Nanobody design against a Cro/Cl family transcriptional regulator

A leucine on one of the target's helices sits in the middle of this site, with a valine and a phenylalanine nearby and two glutamates and a lysine around them. The target is a Cro/Cl family transcriptional regulator from Pseudomonadota, possibly one domain of it, and the binder is a 118-residue nanobody, numbered sequentially like the target. All structures and outcomes here are predictions, with no measured affinities behind them.

Target sequence: MEKLLKFLNGLAKVERALFCGACGTSERYLRKAISIQQRLGADLCINIERESKQAVRCEDLRPDVDWAYIRRTDCP

Starting nanobody: EVQLQESGGGLVQAGGSLRLSCAASGSAFRGNWLGWYRQAPGKQREVVAVINTGGRTAYVDSVKGRFTISRDNAKNTVYLQMNSLKPEDTAVYYCNVLDLARALEQEWGKGTLVTVSS

In silico complex, binder last:
């Protein structure tokens, strides 16, 4: 969650608004979740990784989930 | 090697309109959020409007309701429609990718000068 905080703090106000809207959340919600270390839902974790261009990854938000398995299960 | 090139600037009277264009290479355009920035003399460059890959937009408060950003994926082009122009909108306008990760050194083109006379 610290990485998400650093990412948000590095954005201009308009960039934060676009990012949070694209994730389907608000800046207020994310900052509160960081403050109380609330676990984010899987949908939101995926949205954050996608919209941050992988600057913040699902593993950074939910290390309790086996994201590595999901990323490689359908290979070839 | 030019990845982004701005055009459409000029001299216009207050209350007038201009439409800026930004031609982008496919690699600069594809998969990237894009933005219009401006820099007035003696000031820092500021973000004006942003658009993501899905077409969601955001604007600084000073231009909301007056400026509209759009993108044409088929032409690799982003636009800024500027209406109700004011003298304080006078600046060099730039387009660039929106580097949310701060992982890239952004390279800035020449920009396109917009001058709004009173």
């Amino acid at each position: 969650m610290e990485k998400l905080l650093k990412f948000l703090n590095g954005l201009a106000k308009v960039e934060r608004a676009l990012f949070c809207g694209a994730c389907g959340t608000s800046e207020r919600y994310l900052r509160k979740a960081i403050s109380i270390q609330q676990r984010l839902g899987a949908d939101l974790c995926i949205n954050i990784e996608r919209e941050s261009k992988q600057a913040v990854r699902c593993e950074d938000l939910r290390p309790d989930v086996d994201w590595a398995y999901i990323r490689r299960t359908d290979c070839p | 090697e030019v990845q982004l090139q701005e055009s459409g600037g000029g001299l216009v009277q207050a209350g007038g309109s201009l439409r800026l264009s930004c031609a982008a290479s496919g690699s600069a355009f594809r998969g990237n959020w894009l933005g219009w920035y401006r820099q007035a003399p003696g000031k820092q460059r500021e973000v004006v409007a942003v658009i993501n890959t899905g077409g969601r937009t955001a604007y600084v408060d000073s231009v909301k309701g007056r400026f509209t950003i759009s993108r044409d994926n088929a032409k690799n082009t982003v636009y800024l429609q500027m209406n109700s122009l004011k003298p304080e909108d006078t600046a060099v306008y730039y387009c660039n990718v929106l580097d949310l990760a701060r992982a890239l050194e952004q390279e800035w083109g020449k920009g396109t000068l917009v001058t709004v006379s009173s």

That leucine is the target's Leu18, initially surrounded by the nanobody's Trp33 from CDR1 and Val50, Arg56 and Ala58 from CDR2. In CDR3, Leu98, Leu100 and Arg102 meet the target's Glu15. Each variant is compared with the parent, the best design so far, and all changes are in the nanobody.

Y59I, in CDR2, leaves predicted affinity about the same. Tyrosine and isoleucine both just graze the target's Val14, so the ring seems to add little. The starting design remains the parent.

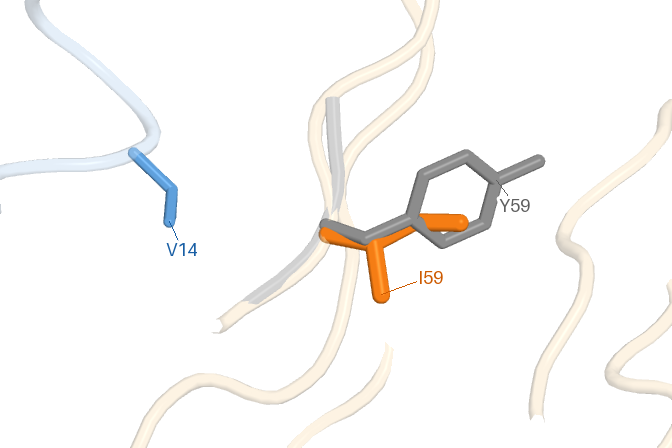
Y59I beside the target's Val14, with the old side chain gray, the new one orange and target residues blue. Each close-up shows one of several predicted models, with close polar atoms joined by dashes; some don't hold up in repeat predictions, and the text doesn't count them.

N32Q, W33F and A58R together are strongly disfavored by the calculation, and the complex cannot be placed reliably. In the parent, Asn32 only brushes the target's Lys53, but Trp33 spans its Leu18, Phe19, Ala22 and Glu51. A smaller ring may cover that surface poorly, or arginine at 58 may crowd the target's Leu18; the effects cannot be separated.

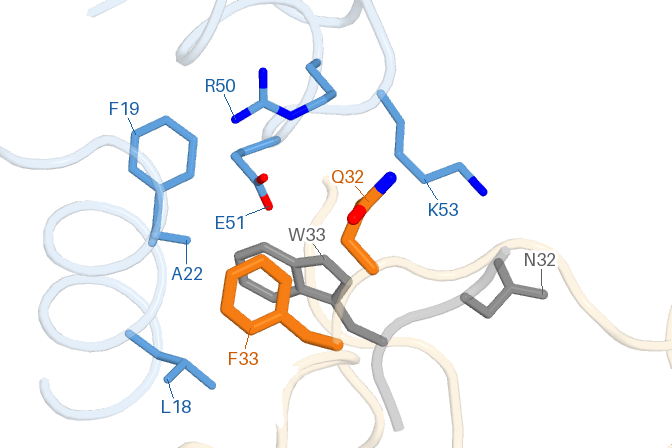
W33F and N32Q with the target's Leu18, Phe19, Ala22, Arg50, Glu51 and Lys53.

With L100M, predicted affinity holds steady. Methionine keeps leucine's contacts with the target's Phe7 and Leu11 and trades Glu15 for Phe19, so either hydrophobic chain appears to serve. The nanobody's Arg102 loses its salt bridge to the target's Glu15 at no evident net cost. The parent stays.

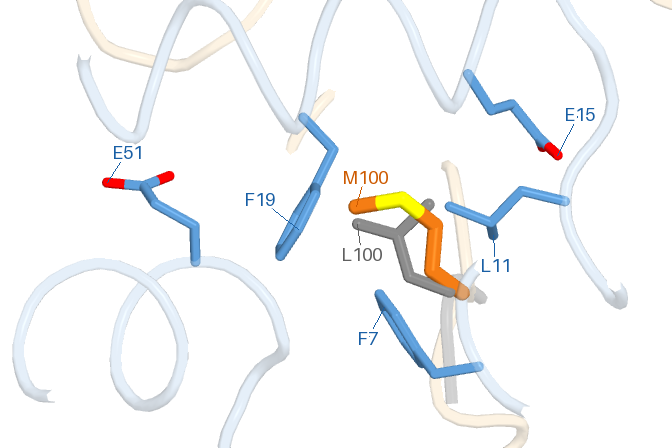
L100M among the target's Phe7, Leu11, Glu15, Phe19 and Glu51.

T57K, in CDR2, is also neutral in the calculation and is not kept. Lysine, like threonine, only skims the target's Leu18. The nanobody's Trp33 leaves the target's Ala22, and Leu100 and Arg102 let go of its Glu15, suggesting that these particular contacts are dispensable.

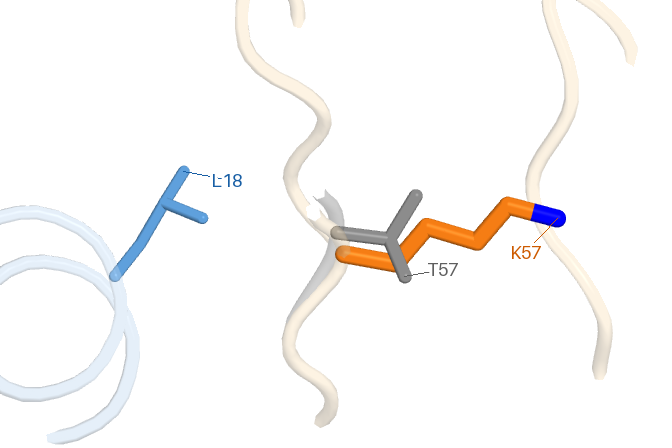
T57K near the target's Leu18.

A58I decreases predicted affinity and leaves the binding mode uncertain. Alanine's methyl group rests directly against the target's Leu18. Isoleucine is more hydrophobic, but there is probably too little room for its branched side chain.

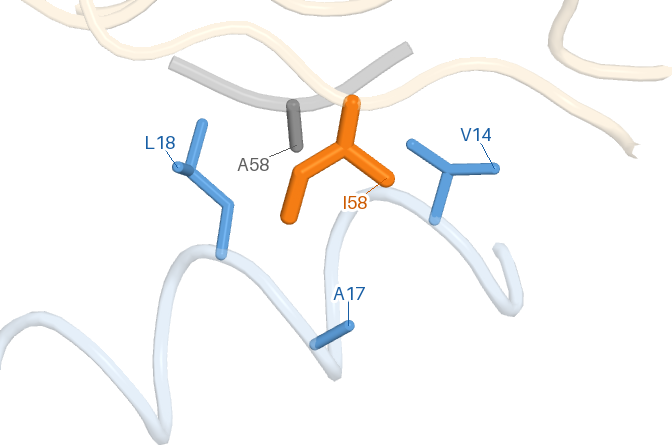
A58I with the target's Val14, Ala17 and Leu18.

Combining G31D, T57A and R102T makes no appreciable difference to predicted affinity, so the parent is unchanged. Asp31 preserves glycine's backbone hydrogen bond to the target's Lys53, and Ala57 remains marginal. Thr102 gives up both the arginine's salt bridge to the target's Glu15 and its hydrogen bond to the Gly10 backbone, again suggesting that the design depends little on them.

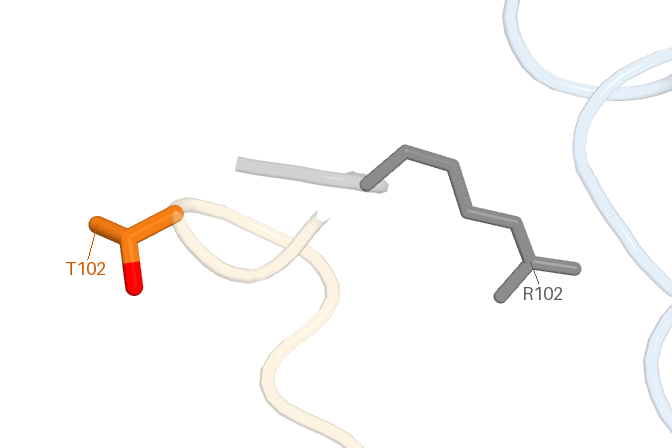
R102T, with the old binder laid onto the new pose and no target residue close enough to draw.

The calculation disfavors A58P, for which no dependable pose emerges. Proline is compact, but it restricts the backbone and removes an amide hydrogen, which could disturb the strand that holds alanine against the target's Leu18.

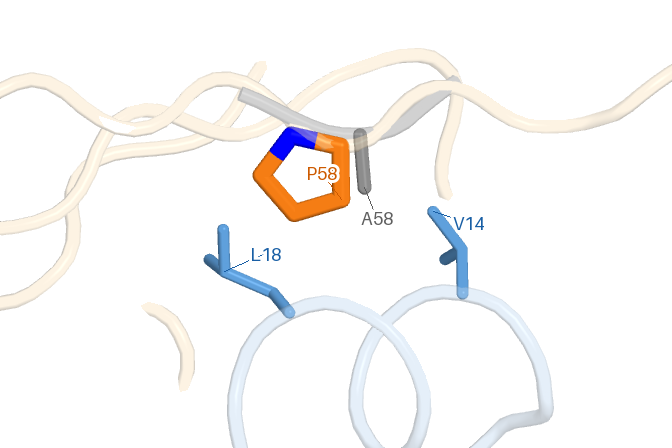
A58P laid onto the parent's pose, beside the target's Val14 and Leu18.

Predicted affinity decreases with V50Y, A58S and L98I, and the docking is again unresolved. The parent's Val50 and Ala58 both lean on the target's Leu18, and Leu98 lies against its Glu15. A bulky ring and a new hydroxyl may suit the leucine poorly, although none of the three changes is isolated.

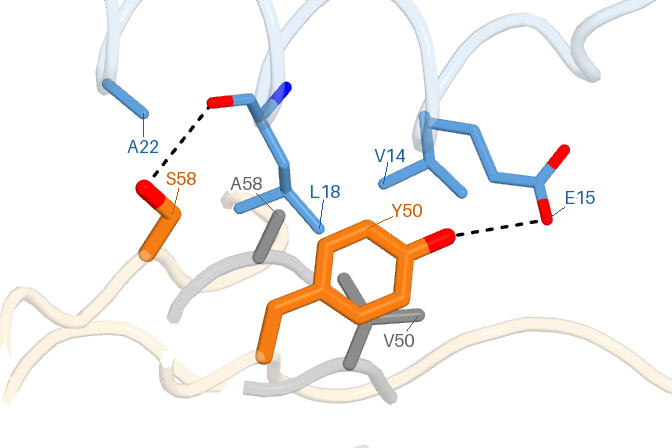
V50Y and A58S with the target's Val14, Glu15, Leu18 and Ala22.

G31T, N52Y and L100M are disfavored as a set, with no trustworthy model of the complex. Since L100M alone is neutral, suspicion falls on the other two. Threonine may constrain the backbone that bonds to the target's Lys53, or tyrosine may not fit where Asn52 lightly touches its Leu18 and Ala22.

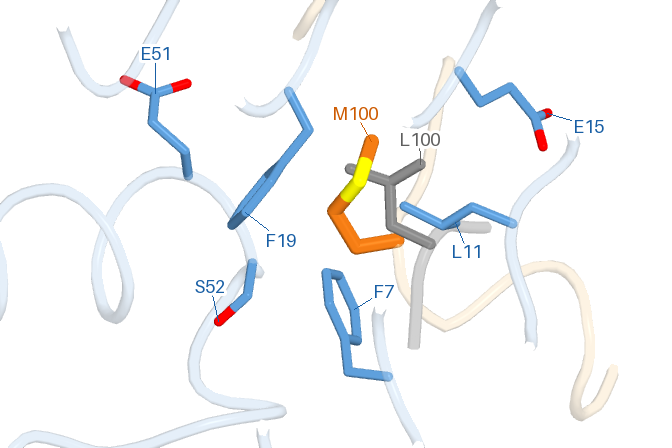
L100M with the target's Phe7, Leu11, Glu15, Phe19, Glu51 and Ser52.

G54R, R56M and A103G bring a large increase in predicted affinity, and this variant becomes the parent. Where CDR2's Gly54 made no stable contact, arginine forms a salt bridge with the target's Glu51 and a hydrogen bond to the Ala22 backbone, despite approaching the positively charged Arg50. Met56 keeps only the target's Ala22 from the former arginine's contacts with Leu18, Gly21 and Ala22. Position 103, in CDR3, stays off the interface.

The surroundings shift too. The target's Glu15 gains a hydrogen bond from framework Tyr37 and contacts with the nanobody's Trp33 and Val50, while losing close contact with Leu98. Trp33 also leaves the target's Ala22 and Glu51. Arg54 and this rearrangement are plausible sources of the gain, but the credit belongs to the three changes jointly.

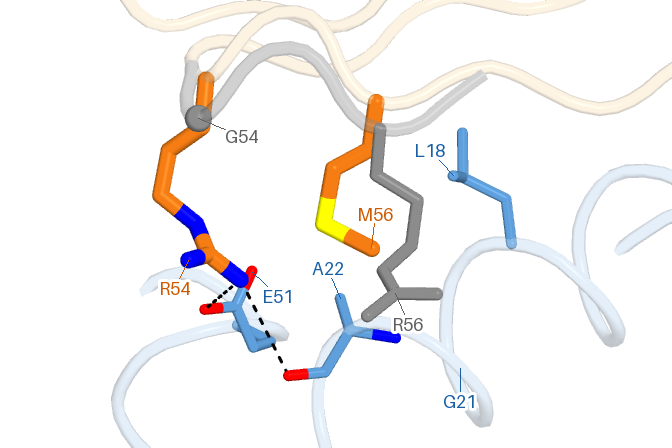
R56M and G54R with the target's Leu18, Gly21, Ala22 and Glu51.

L34M, in CDR1, lowers predicted affinity. Neither residue makes a lasting target contact, yet the nanobody's Trp33, Tyr37 and Val50 all lose the target's Glu15, which returns to Leu98. Leu34 may support the binding face from within the fold.

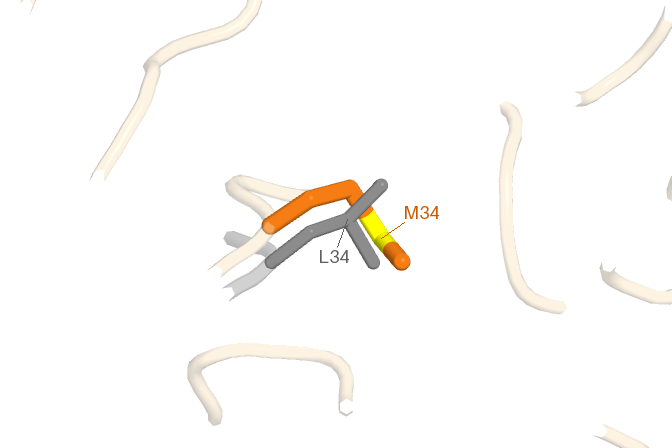
L34M, with no target residue close enough to draw.

E105R, in CDR3, is favored by the calculation and is carried into the new parent. Neither glutamate nor arginine touches the target consistently, so contacts do not explain the increase. Removing a negative charge from a binder facing the target's Glu15 could help, but that is conjecture.

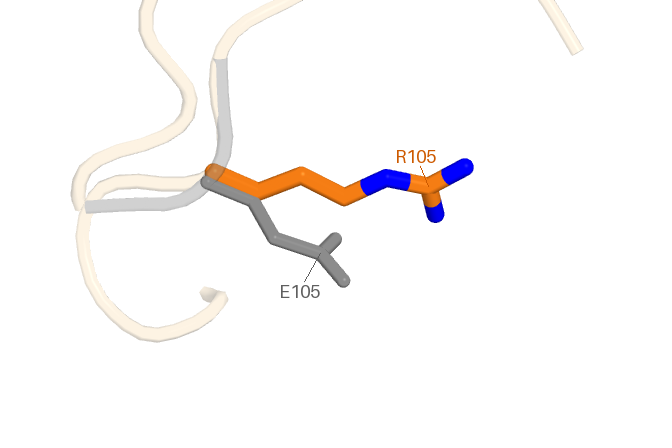
E105R, with no target residue near enough to be shown.

With R54K, T57S and L98D, predicted affinity decreases. Lys54 stays near the target's Arg50 but makes neither of arginine's bonds to Glu51 and Ala22, so positive charge alone seems not to reproduce them. Ser57 remains peripheral. Asp98 puts a negative charge against the target's Glu15, which loses the nanobody's Trp33, Tyr37 and Val50. New bonds from the nanobody's Asn32 and Asp61 to the target's Lys53 and Lys13, respectively, apparently fail to compensate.

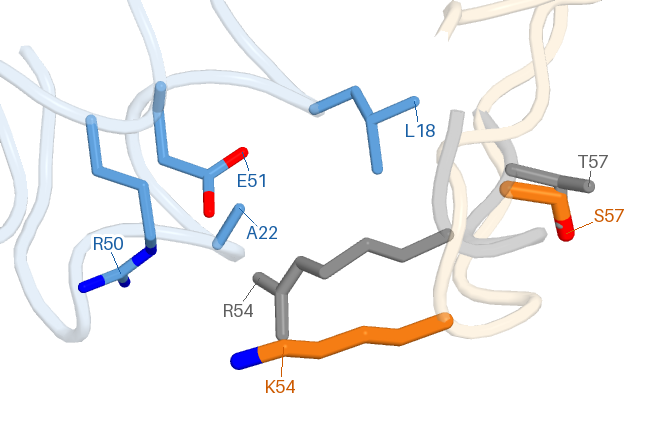
R54K and T57S with the target's Leu18, Ala22, Arg50 and Glu51.

Y59V, A101E and L104V are disfavored together. Positions 59 and 101 make only glancing contacts before and after. The clearest loss is in CDR3, where Leu104 covers the target's Phe7, Gly10 and Leu11 and the shorter valine no longer reaches them. That may be the main cost, and the variant falls behind even though its Arg105 now forms a salt bridge with the target's Glu15.

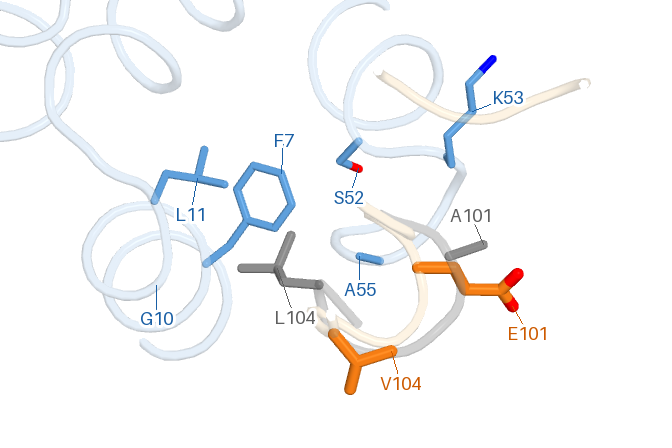
L104V and A101E with the target's Phe7, Gly10, Leu11, Ser52, Lys53 and Ala55.

L98D on its own decreases predicted affinity. Leucine only brushes the target's Leu11 and Glu15, whereas aspartate presses against Glu15, and once more the nanobody's Trp33, Tyr37 and Val50 lose that glutamate. Charge repulsion is the likely cause. This change could therefore account for the earlier decrease with R54K and T57S, leaving the cost of R54K unknown.

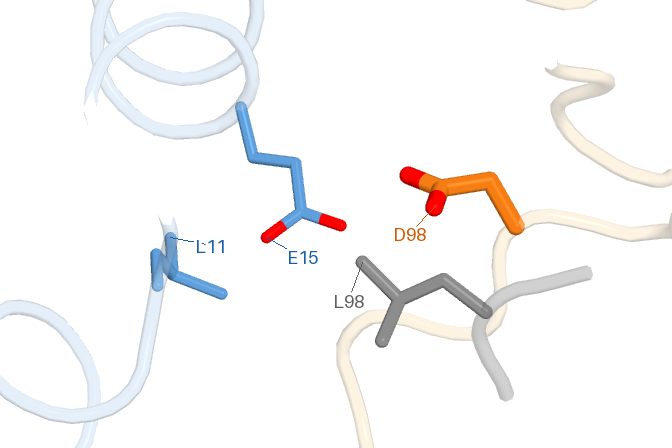
L98D beside the target's Leu11 and Glu15.

The calculation disfavors T53R, A58G and L104F. In CDR2, Arg53 exchanges threonine's hydrogen bond to the target's Lys53 for one to the Arg50 backbone, and Gly58 lacks the methyl that rested on the target's Leu18. Phe104 keeps the target's Gly10 and Leu11 but misses Phe7. Thinner hydrophobic packing may be responsible, though no single change can be blamed.

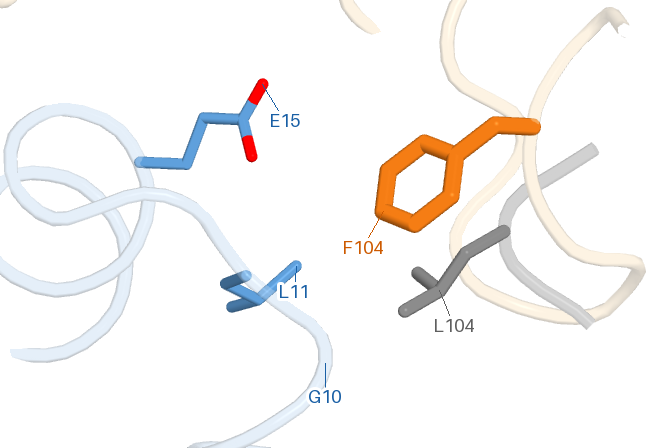
L104F near the target's Gly10, Leu11 and Glu15, with the old binder laid onto the new pose.

Predicted affinity drops sharply with M56V, L100K and A101P, and no reliable pose remains. In this parent, Leu100 lies against the target's Phe7, Ser52 and Lys53, so lysine would bring a charge next to both an aromatic ring and another lysine. Proline may also distort CDR3, and Val56 may fall short of the target's Ala22.

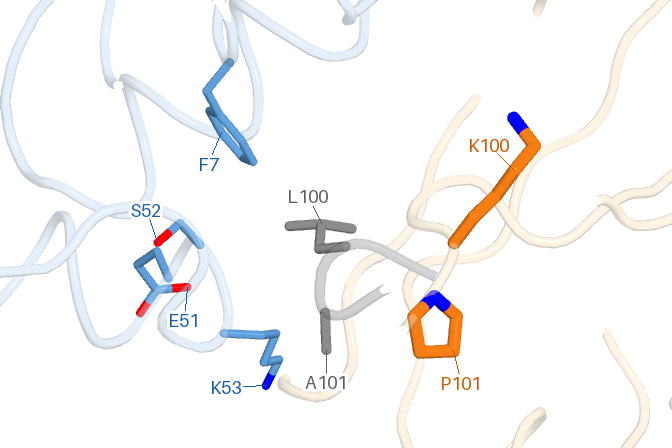
L100K and A101P laid onto the parent's pose, with the target's Phe7, Glu51, Ser52 and Lys53.

N52G, in CDR2, produces a large decrease in predicted affinity. Asn52 now sits firmly against the target's Leu18, which glycine scarcely reaches, and the nanobody's Arg54 loses its hydrogen bond to the target's Ala22 backbone. The asparagine probably both fills space and steadies the loop presenting Arg54.

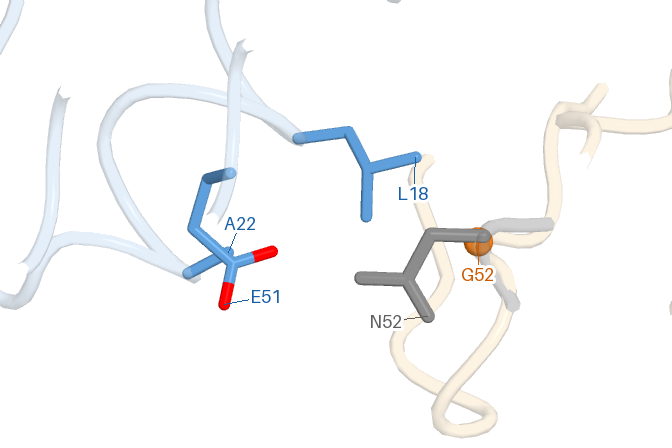
N52G with the target's Leu18, Ala22 and Glu51.

I51M, Y59W and L100P are disfavored by the calculation. Positions 51 and 59 remain at the fringe of the interface, while Pro100 keeps the target's Phe7 and Lys53 but loses Ser52. The nanobody's Trp33 shifts from the target's Leu18 to Leu11, and losing that central contact may contribute to the decrease.

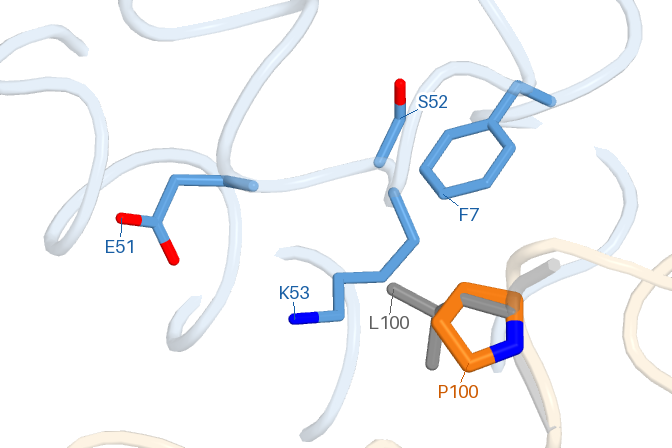
L100P with the target's Phe7, Glu51, Ser52 and Lys53.

The best design overall carries G54R, R56M, A103G and E105R. Its predicted affinity is far higher than that of the start, and its interface is modelled with moderate confidence.

Final nanobody: EVQLQESGGGLVQAGGSLRLSCAASGSAFRGNWLGWYRQAPGKQREVVAVINTRGMTAYVDSVKGRFTISRDNAKNTVYLQMNSLKPEDTAVYYCNVLDLARGLRQEWGKGTLVTVSS

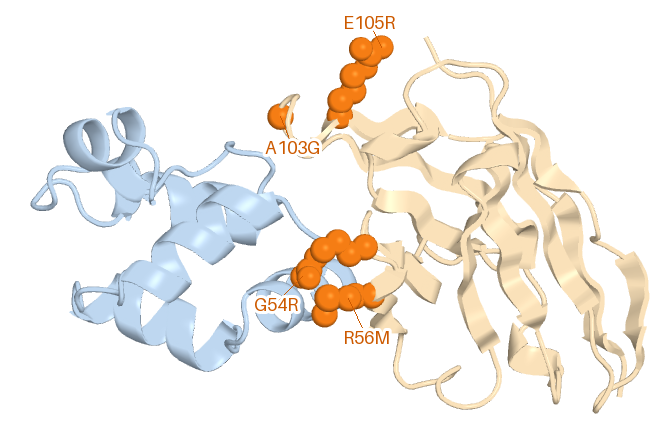
The final complex, with the target pale blue, the binder pale orange and side chains that differ from the start as orange spheres.

For this target, the predictions favor a close fit around Leu18, supplied by the nanobody's broad Trp33 ring, compact Val50, Asn52 and small Ala58. They favor surrounding the target's Glu15 with Trp33, Val50 and a hydrogen bond from Tyr37, apparently supported by Leu34. Hydrophobic side chains of about leucine's length at nanobody positions 100 and 104 suit the patch around the target's Phe7. At the other edge, the favored design bonds Arg54 to the target's Glu51 and Ala22 backbone, rests Met56 on Ala22, and links Thr53 to the target's Lys53. Arginine is also preferred to glutamate at nanobody position 105, for reasons the contacts leave open.

The calculations argue against isoleucine or proline at nanobody position 58, glycine at 52, methionine at 34 and an acid at 98. Less certainly, because they appear only in combinations, they also disfavor a smaller ring at 33, lysine or proline at 100, and a shortened side chain at 104.